Substitutions in a helical minibinder against a MoaD/ThiS family protein

The surface this binder covers is made of short stretches of strand and the loops beside them, with a hydrophobic patch bordered by arginines. It belongs to a MoaD/ThiS family protein from Gemmatimonadota, and the 71-residue minibinder meets it with two helices.

Target sequence: MSTADSVRVFVNAAAVDVPPGSSVLDAVRRWSEDEAVAVARGDRVITDSRGLPVTADFRVSAGSIFRLAPSRKRAAADGDVDSAGAADDP

Starting binder sequence: NPEDEELDLKIYQIIQNTIEDVRILIRSYREDVRRNGPSEVVLLEFIRGLRRSIREQLIELRILLRRRLAQ

Every structure and outcome here is computed rather than measured, with each effect judged by comparing predicted interfaces. Each variant is built on the best design so far, called the incumbent, and compared with it.

The first variant is Ile14→Leu, in the binder's first helix, where the isoleucine has no steady contact with the target. Predicted affinity increases, and Leu14 is kept. The leucine rests against target Arg50. Because the two isomers differ only in branching, shape probably lets leucine reach the nonpolar stem of the arginine.

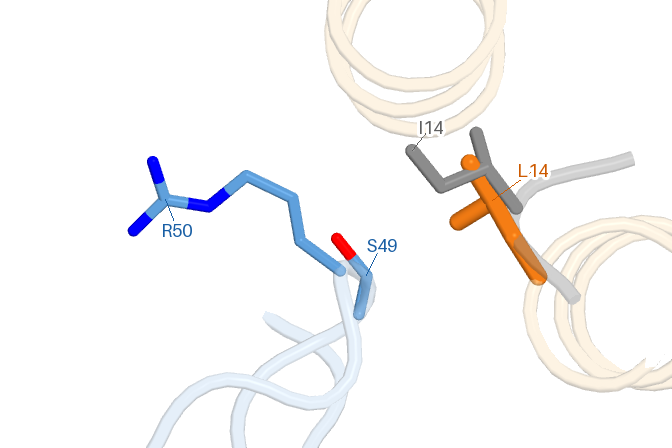
Ile14→Leu near target Ser49 and Arg50, with the old side chain gray, the new one orange and target residues blue. These views use one predicted model apiece and draw its polar contacts as dashes; the discussion ignores those that don't recur across predictions.

Next come Glu6→Met in the first helix and Gln57→Asn and Glu60→Tyr in the second. Glu6 makes no lasting contact, Gln57 hydrogen-bonds to the backbone of target Ser49, and Glu60 lies against target Arg50. The trio outperforms the incumbent in silico and is carried forward. Met6 stays clear of the target, Asn57 both hydrogen-bonds to Ser49 and nestles against it, and Tyr60 covers target Leu52 as well as Arg50. A broad ring plausibly suits that loop, though the gain cannot be assigned to one substitution.

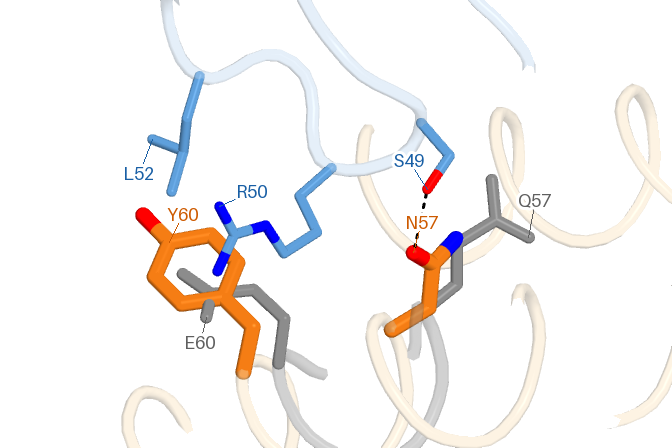
Glu60→Tyr and Gln57→Asn with target Ser49, Arg50 and Leu52.

Leu14→Gln and Asp21→Trp are then combined in the first helix. Leu14 touches target Arg50, while Asp21 sits against target Ile65 and forms a salt bridge with Arg67. Predicted affinity is far lower. The model cannot place the binder reliably, so there are no new contacts to read, and either substitution could be responsible.

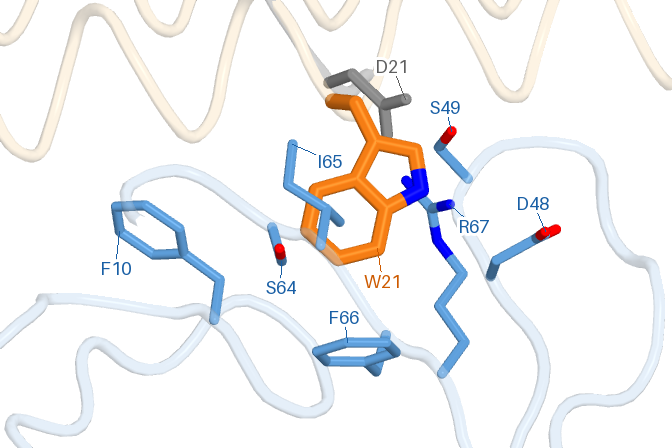
Asp21→Trp laid onto the earlier design's pose, with target Phe10, Ser49, Ile65 and Arg67 among the residues drawn.

The following variant makes Asp21→Trp alone, replacing the same partner of target Ile65 and Arg67. It is predicted to be very harmful, and again no dependable pose emerges. This substitution is therefore enough to upset the modelled complex. Tryptophan cannot form the salt bridge, and its bulk probably fits poorly where a small carboxylate sat.

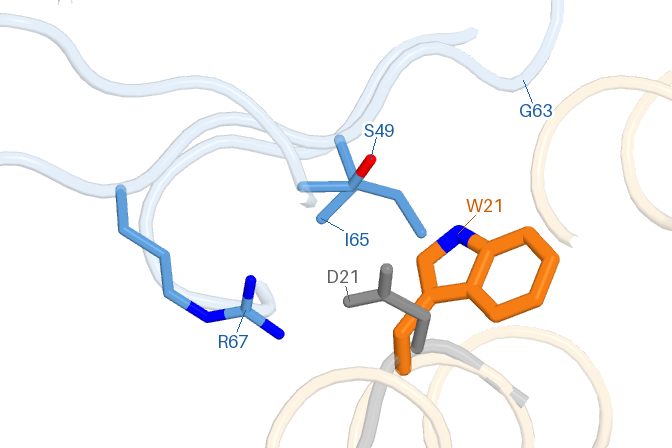
Asp21→Trp laid onto the earlier design's pose, with target Ser49, Gly63, Ile65 and Arg67.

In the second helix, Val41→Leu alters a residue with no steady target contact, and Asn57→Arg alters one that hydrogen-bonds to target Ser49. The pair underperforms badly in silico. Leu41 makes no contact either. Arg57 keeps a hydrogen bond to Ser49 but not the close packing, and binder Asn17 loses its own bond to the Ser49 backbone. A long, positive side chain may be awkward so near target Arg50.

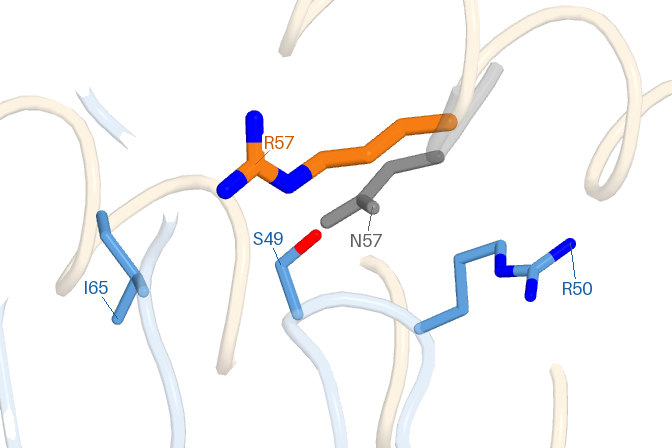
Asn57→Arg with target Ser49, Arg50 and Ile65.

Glu20→Asp and Ser28→Asp both lie in the first helix. Glu20 only grazes target Arg67, while Ser28 at this stage hydrogen-bonds to target Arg8 and touches Phe10. Together they are predicted to boost binding, and the variant becomes the incumbent. Asp20 remains marginal. Asp28 keeps the Phe10 contact and forms a salt bridge with Arg8, while binder Asp32 loses its bridge to that arginine. Position 28 may be the better place for the charge, although Asp20 could also contribute.

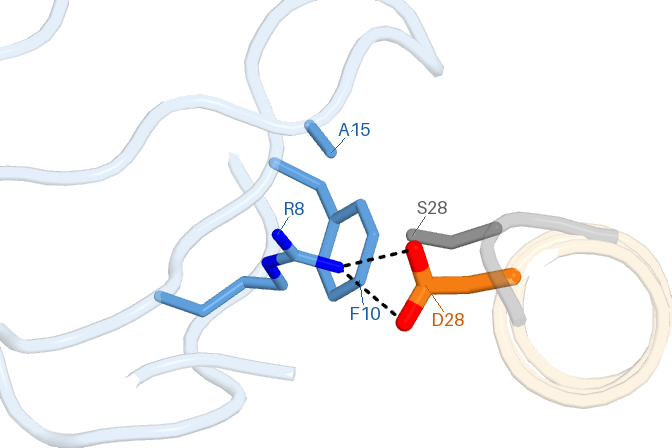
Ser28→Asp with target Arg8, Phe10 and Ala15.

Another pair in the first helix is Lys10→Ile and Asn17→Thr. Lys10 has no stable target partner, whereas Asn17 hydrogen-bonds to the backbone of target Ser49 and leans on Arg67. Predicted affinity decreases sharply, and the binder's placement becomes uncertain. Threonine is branched and shorter in reach, so it may miss those contacts, but Ile10 cannot be ruled out as a cause.

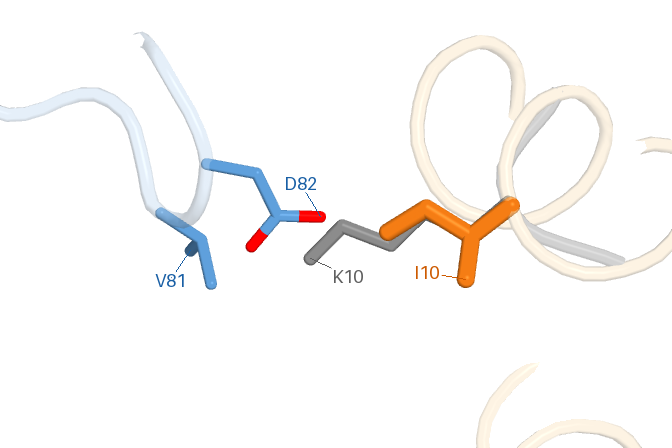
Lys10→Ile laid onto the earlier design's pose, with target Val81 and Asp82.

Asn57→Asp exchanges the amide that hydrogen-bonds to target Ser49 for a carboxylate of almost the same shape. This single change is predicted to diminish binding greatly. Asp57 still hydrogen-bonds to Ser49, so the contacts do not explain the loss. One possibility is that a charge is costly to shield from water here.

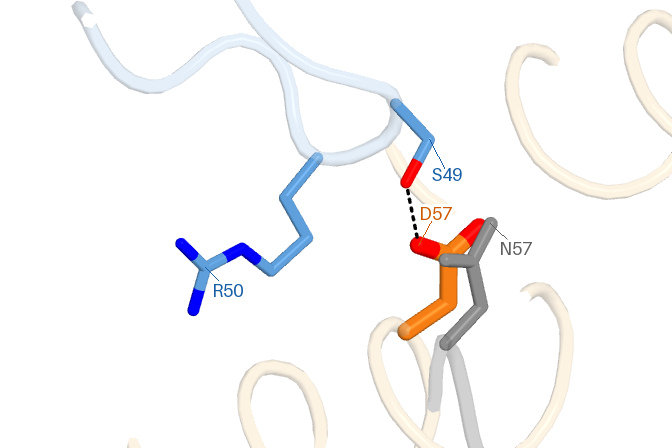
Asn57→Asp with target Ser49 and Arg50.

Lys10→Ile, Leu44→Glu and Asn57→Gly are made together. Of the old residues, only Asn57 engages the target, through Ser49. The variant falls far below the incumbent in silico. None of the new residues makes a steady contact. Glycine gives up the hydrogen bond and tends to loosen helices, a reasonable explanation, though the other two substitutions might affect the binder's own fold.

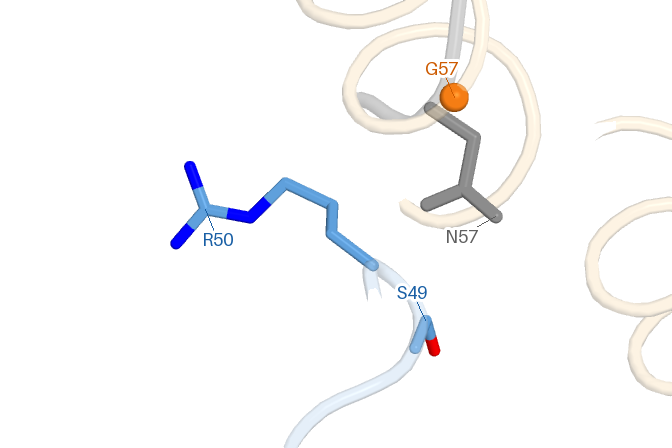
Asn57→Gly with target Ser49 and Arg50.

Asp28→Met puts a flexible, nonpolar side chain in place of one that pairs with target Arg8 and touches Phe10. Predicted affinity is much lower, with no trustworthy pose. Methionine might seem a natural neighbor for a phenylalanine, but it offers the arginine no polar partner, and it may be too long for the space.

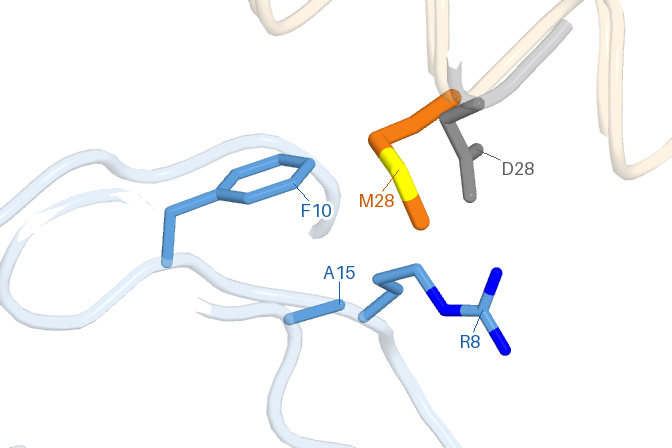
Asp28→Met with target Arg8, Phe10 and Ala15.

Asn17→Leu is paired with Val42→Asp. Asn17 contacts the target's Ser49 backbone and Arg67, while Val42, in the second helix, has no regular target contact. The combination is predicted to be strongly harmful, and the model settles on no clear arrangement. Leucine's side chain cannot hydrogen-bond, which may matter. Both replacements of Asn17 fare poorly, but each comes with a second change.

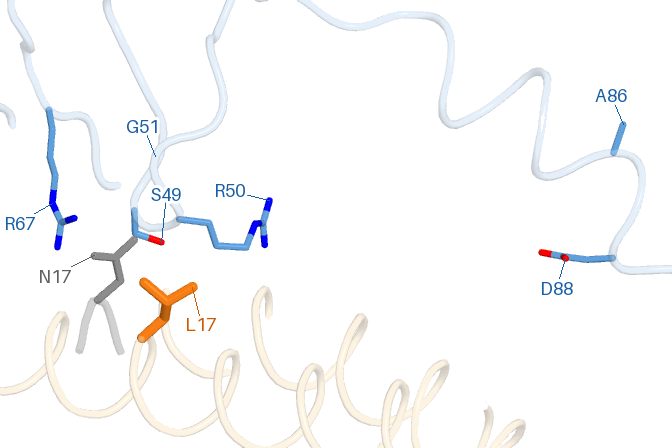
Asn17→Leu with target residues including Ser49, Arg50, Gly51 and Arg67.

Gly49→His and Ser53→Thr sit one turn apart in the second helix. Binder Gly49 makes no steady contact, and Ser53 just brushes target Ile65. Predicted affinity is higher, and both substitutions join the incumbent. His49 hydrogen-bonds to the backbone of target Ala62 and lies against Ala62 and Gly63, while Thr53 only skims target Ser49 and Ile65. Histidine is the likelier contributor, since a loop of small residues leaves backbone accessible to a polar ring, but it is not tested alone.

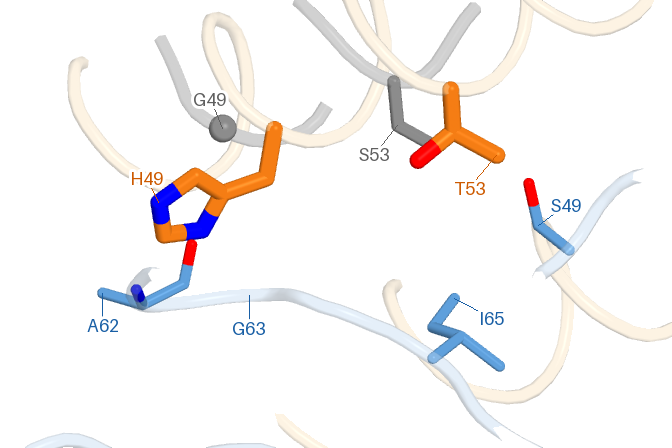
Gly49→His and Ser53→Thr with target Ser49, Ala62, Gly63 and Ile65.

Glu3→Asp shortens an acid with no steady target contact, and Asp28→Glu lengthens the one beside target Arg8 and Phe10. This variant underperforms in silico. Asp3 stays off the interface. Glu28 retains the salt bridge and the Phe10 contact and adds packing against Arg8, so the contacts give no evident reason for the decline. The longer side chain may pay more to be held still.

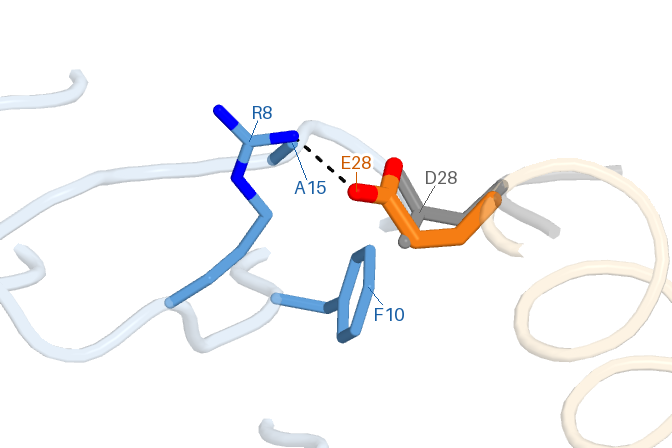
Asp28→Glu with target Arg8, Phe10 and Ala15.

Leu14→Phe, Ile24→Val and Tyr60→Ile change three packing residues at once. On the target, Leu14 meets Arg50, Ile24 meets Phe10 and Ala13, and Tyr60 meets Arg50 and Leu52. Predicted affinity drops steeply, and the pose is no longer well defined. All three new side chains are hydrophobic, which suggests that size and shape matter too, though their separate effects are unknown.

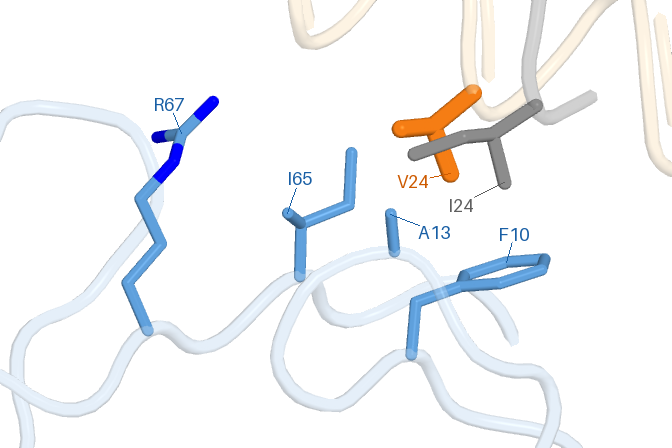
Ile24→Val with target Phe10, Ala13, Ile65 and Arg67.

Asp28→Ser and Asn57→Gln restore two starting residues, replacing the partners of target Arg8 and Phe10 and of target Ser49. The reversal is predicted to diminish binding. Ser28 touches only Phe10, and binder Asp32 resumes its salt bridge with Arg8. Gln57 lies against Ser49 and hydrogen-bonds to its backbone. This fits the earlier gains that brought in Asp28 and Asn57, without showing which matters more.

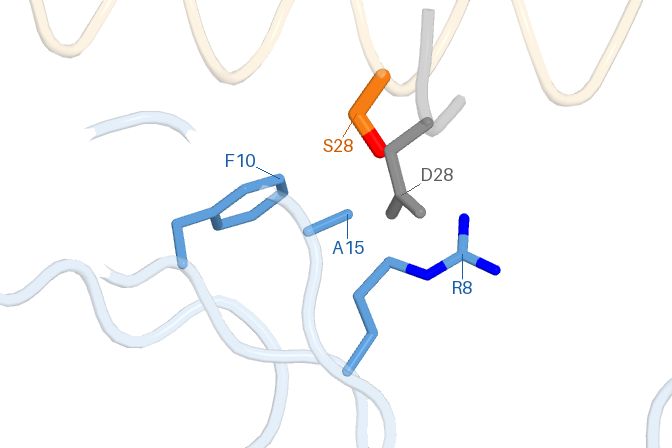
Asp28→Ser with target Arg8, Phe10 and Ala15.

Asp21→Trp is now combined with Tyr60→Phe. Asp21 contacts target Ile65 and Arg67, and Tyr60 covers target Arg50 and Leu52. The variant trails the incumbent by a wide margin in silico and has no reliable placement. Trp21 has that effect on its own, so little can be learned about the tyrosine's hydroxyl.

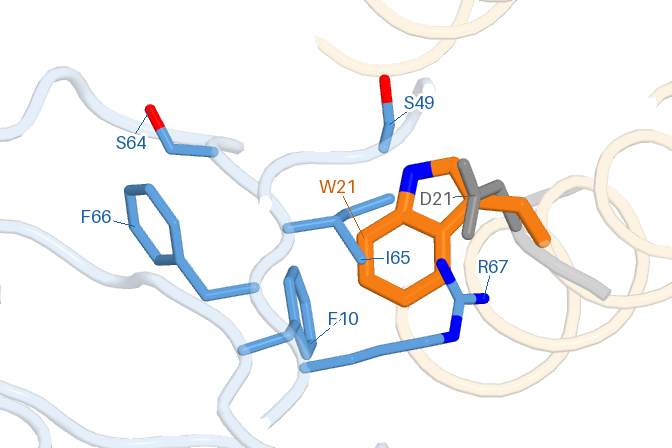
Asp21→Trp laid onto the earlier design's pose, with target Phe10, Ser49, Ile65 and Arg67 among the residues drawn.

Leu14→Phe with Asp21→Glu enlarges the residue touching target Arg50 and the one touching target Ile65 and Arg67. Predicted affinity is far lower, and the model again fails to fix a pose. Glutamate preserves the charge, so its extra length may be the problem. However, Phe14 also appears in an earlier variant that fares badly, and it could account for the result.

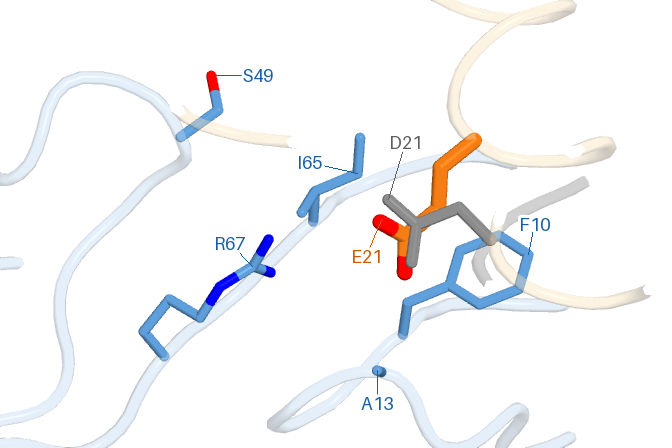
Asp21→Glu with target Phe10, Ala13, Ser49, Ile65 and Arg67.

The best design overall is the incumbent carrying Glu6→Met, Ile14→Leu, Glu20→Asp, Ser28→Asp, Gly49→His, Ser53→Thr, Gln57→Asn and Glu60→Tyr. It far outperforms the starting binder in silico, and its interface is predicted with confidence.

Final binder sequence: NPEDEMLDLKIYQLIQNTIDDVRILIRDYREDVRRNGPSEVVLLEFIRHLRRTIRENLIYLRILLRRRLAQ

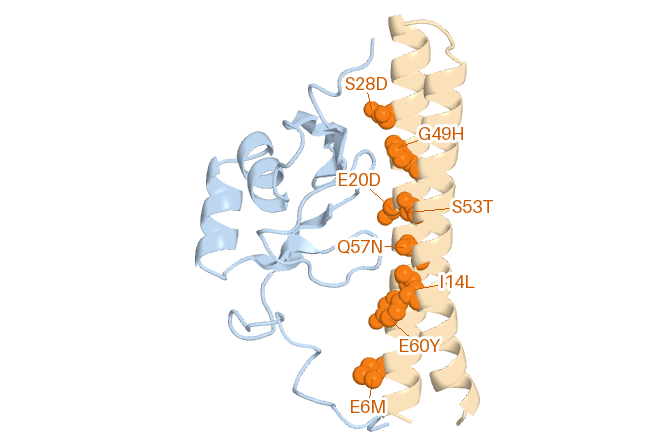
The final complex, with the target pale blue, the binder pale orange and side chains that differ from the start as orange spheres.

Against this target, the predictions favor a hydrophobic center flanked by short acids. Binder Ile24 and Leu25 cover target Phe10 and its neighbors Ala13 and Ile65, while Asp21 and Asp28 pair with target Arg67 and Arg8. Binder Asn17 also rests against Arg67, although its hydrogen bond to target Ser49 is not among the final contacts.

Along the loops, the predictions favor leucine at binder position 14 and tyrosine at 60 against target Arg50, with the tyrosine also reaching Leu52. They favor a small neutral amide at 57 for target Ser49, and the backbone of target Ala62 is served by hydrogen bonds from binder His49 and Arg52. The clearest things to avoid, each predicted to be very harmful on its own, are tryptophan at 21, methionine at 28 and aspartate at 57. Replacing Asn17, lengthening either aspartate or resizing the packing residues also looks unfavorable, though that evidence comes only from combined substitutions.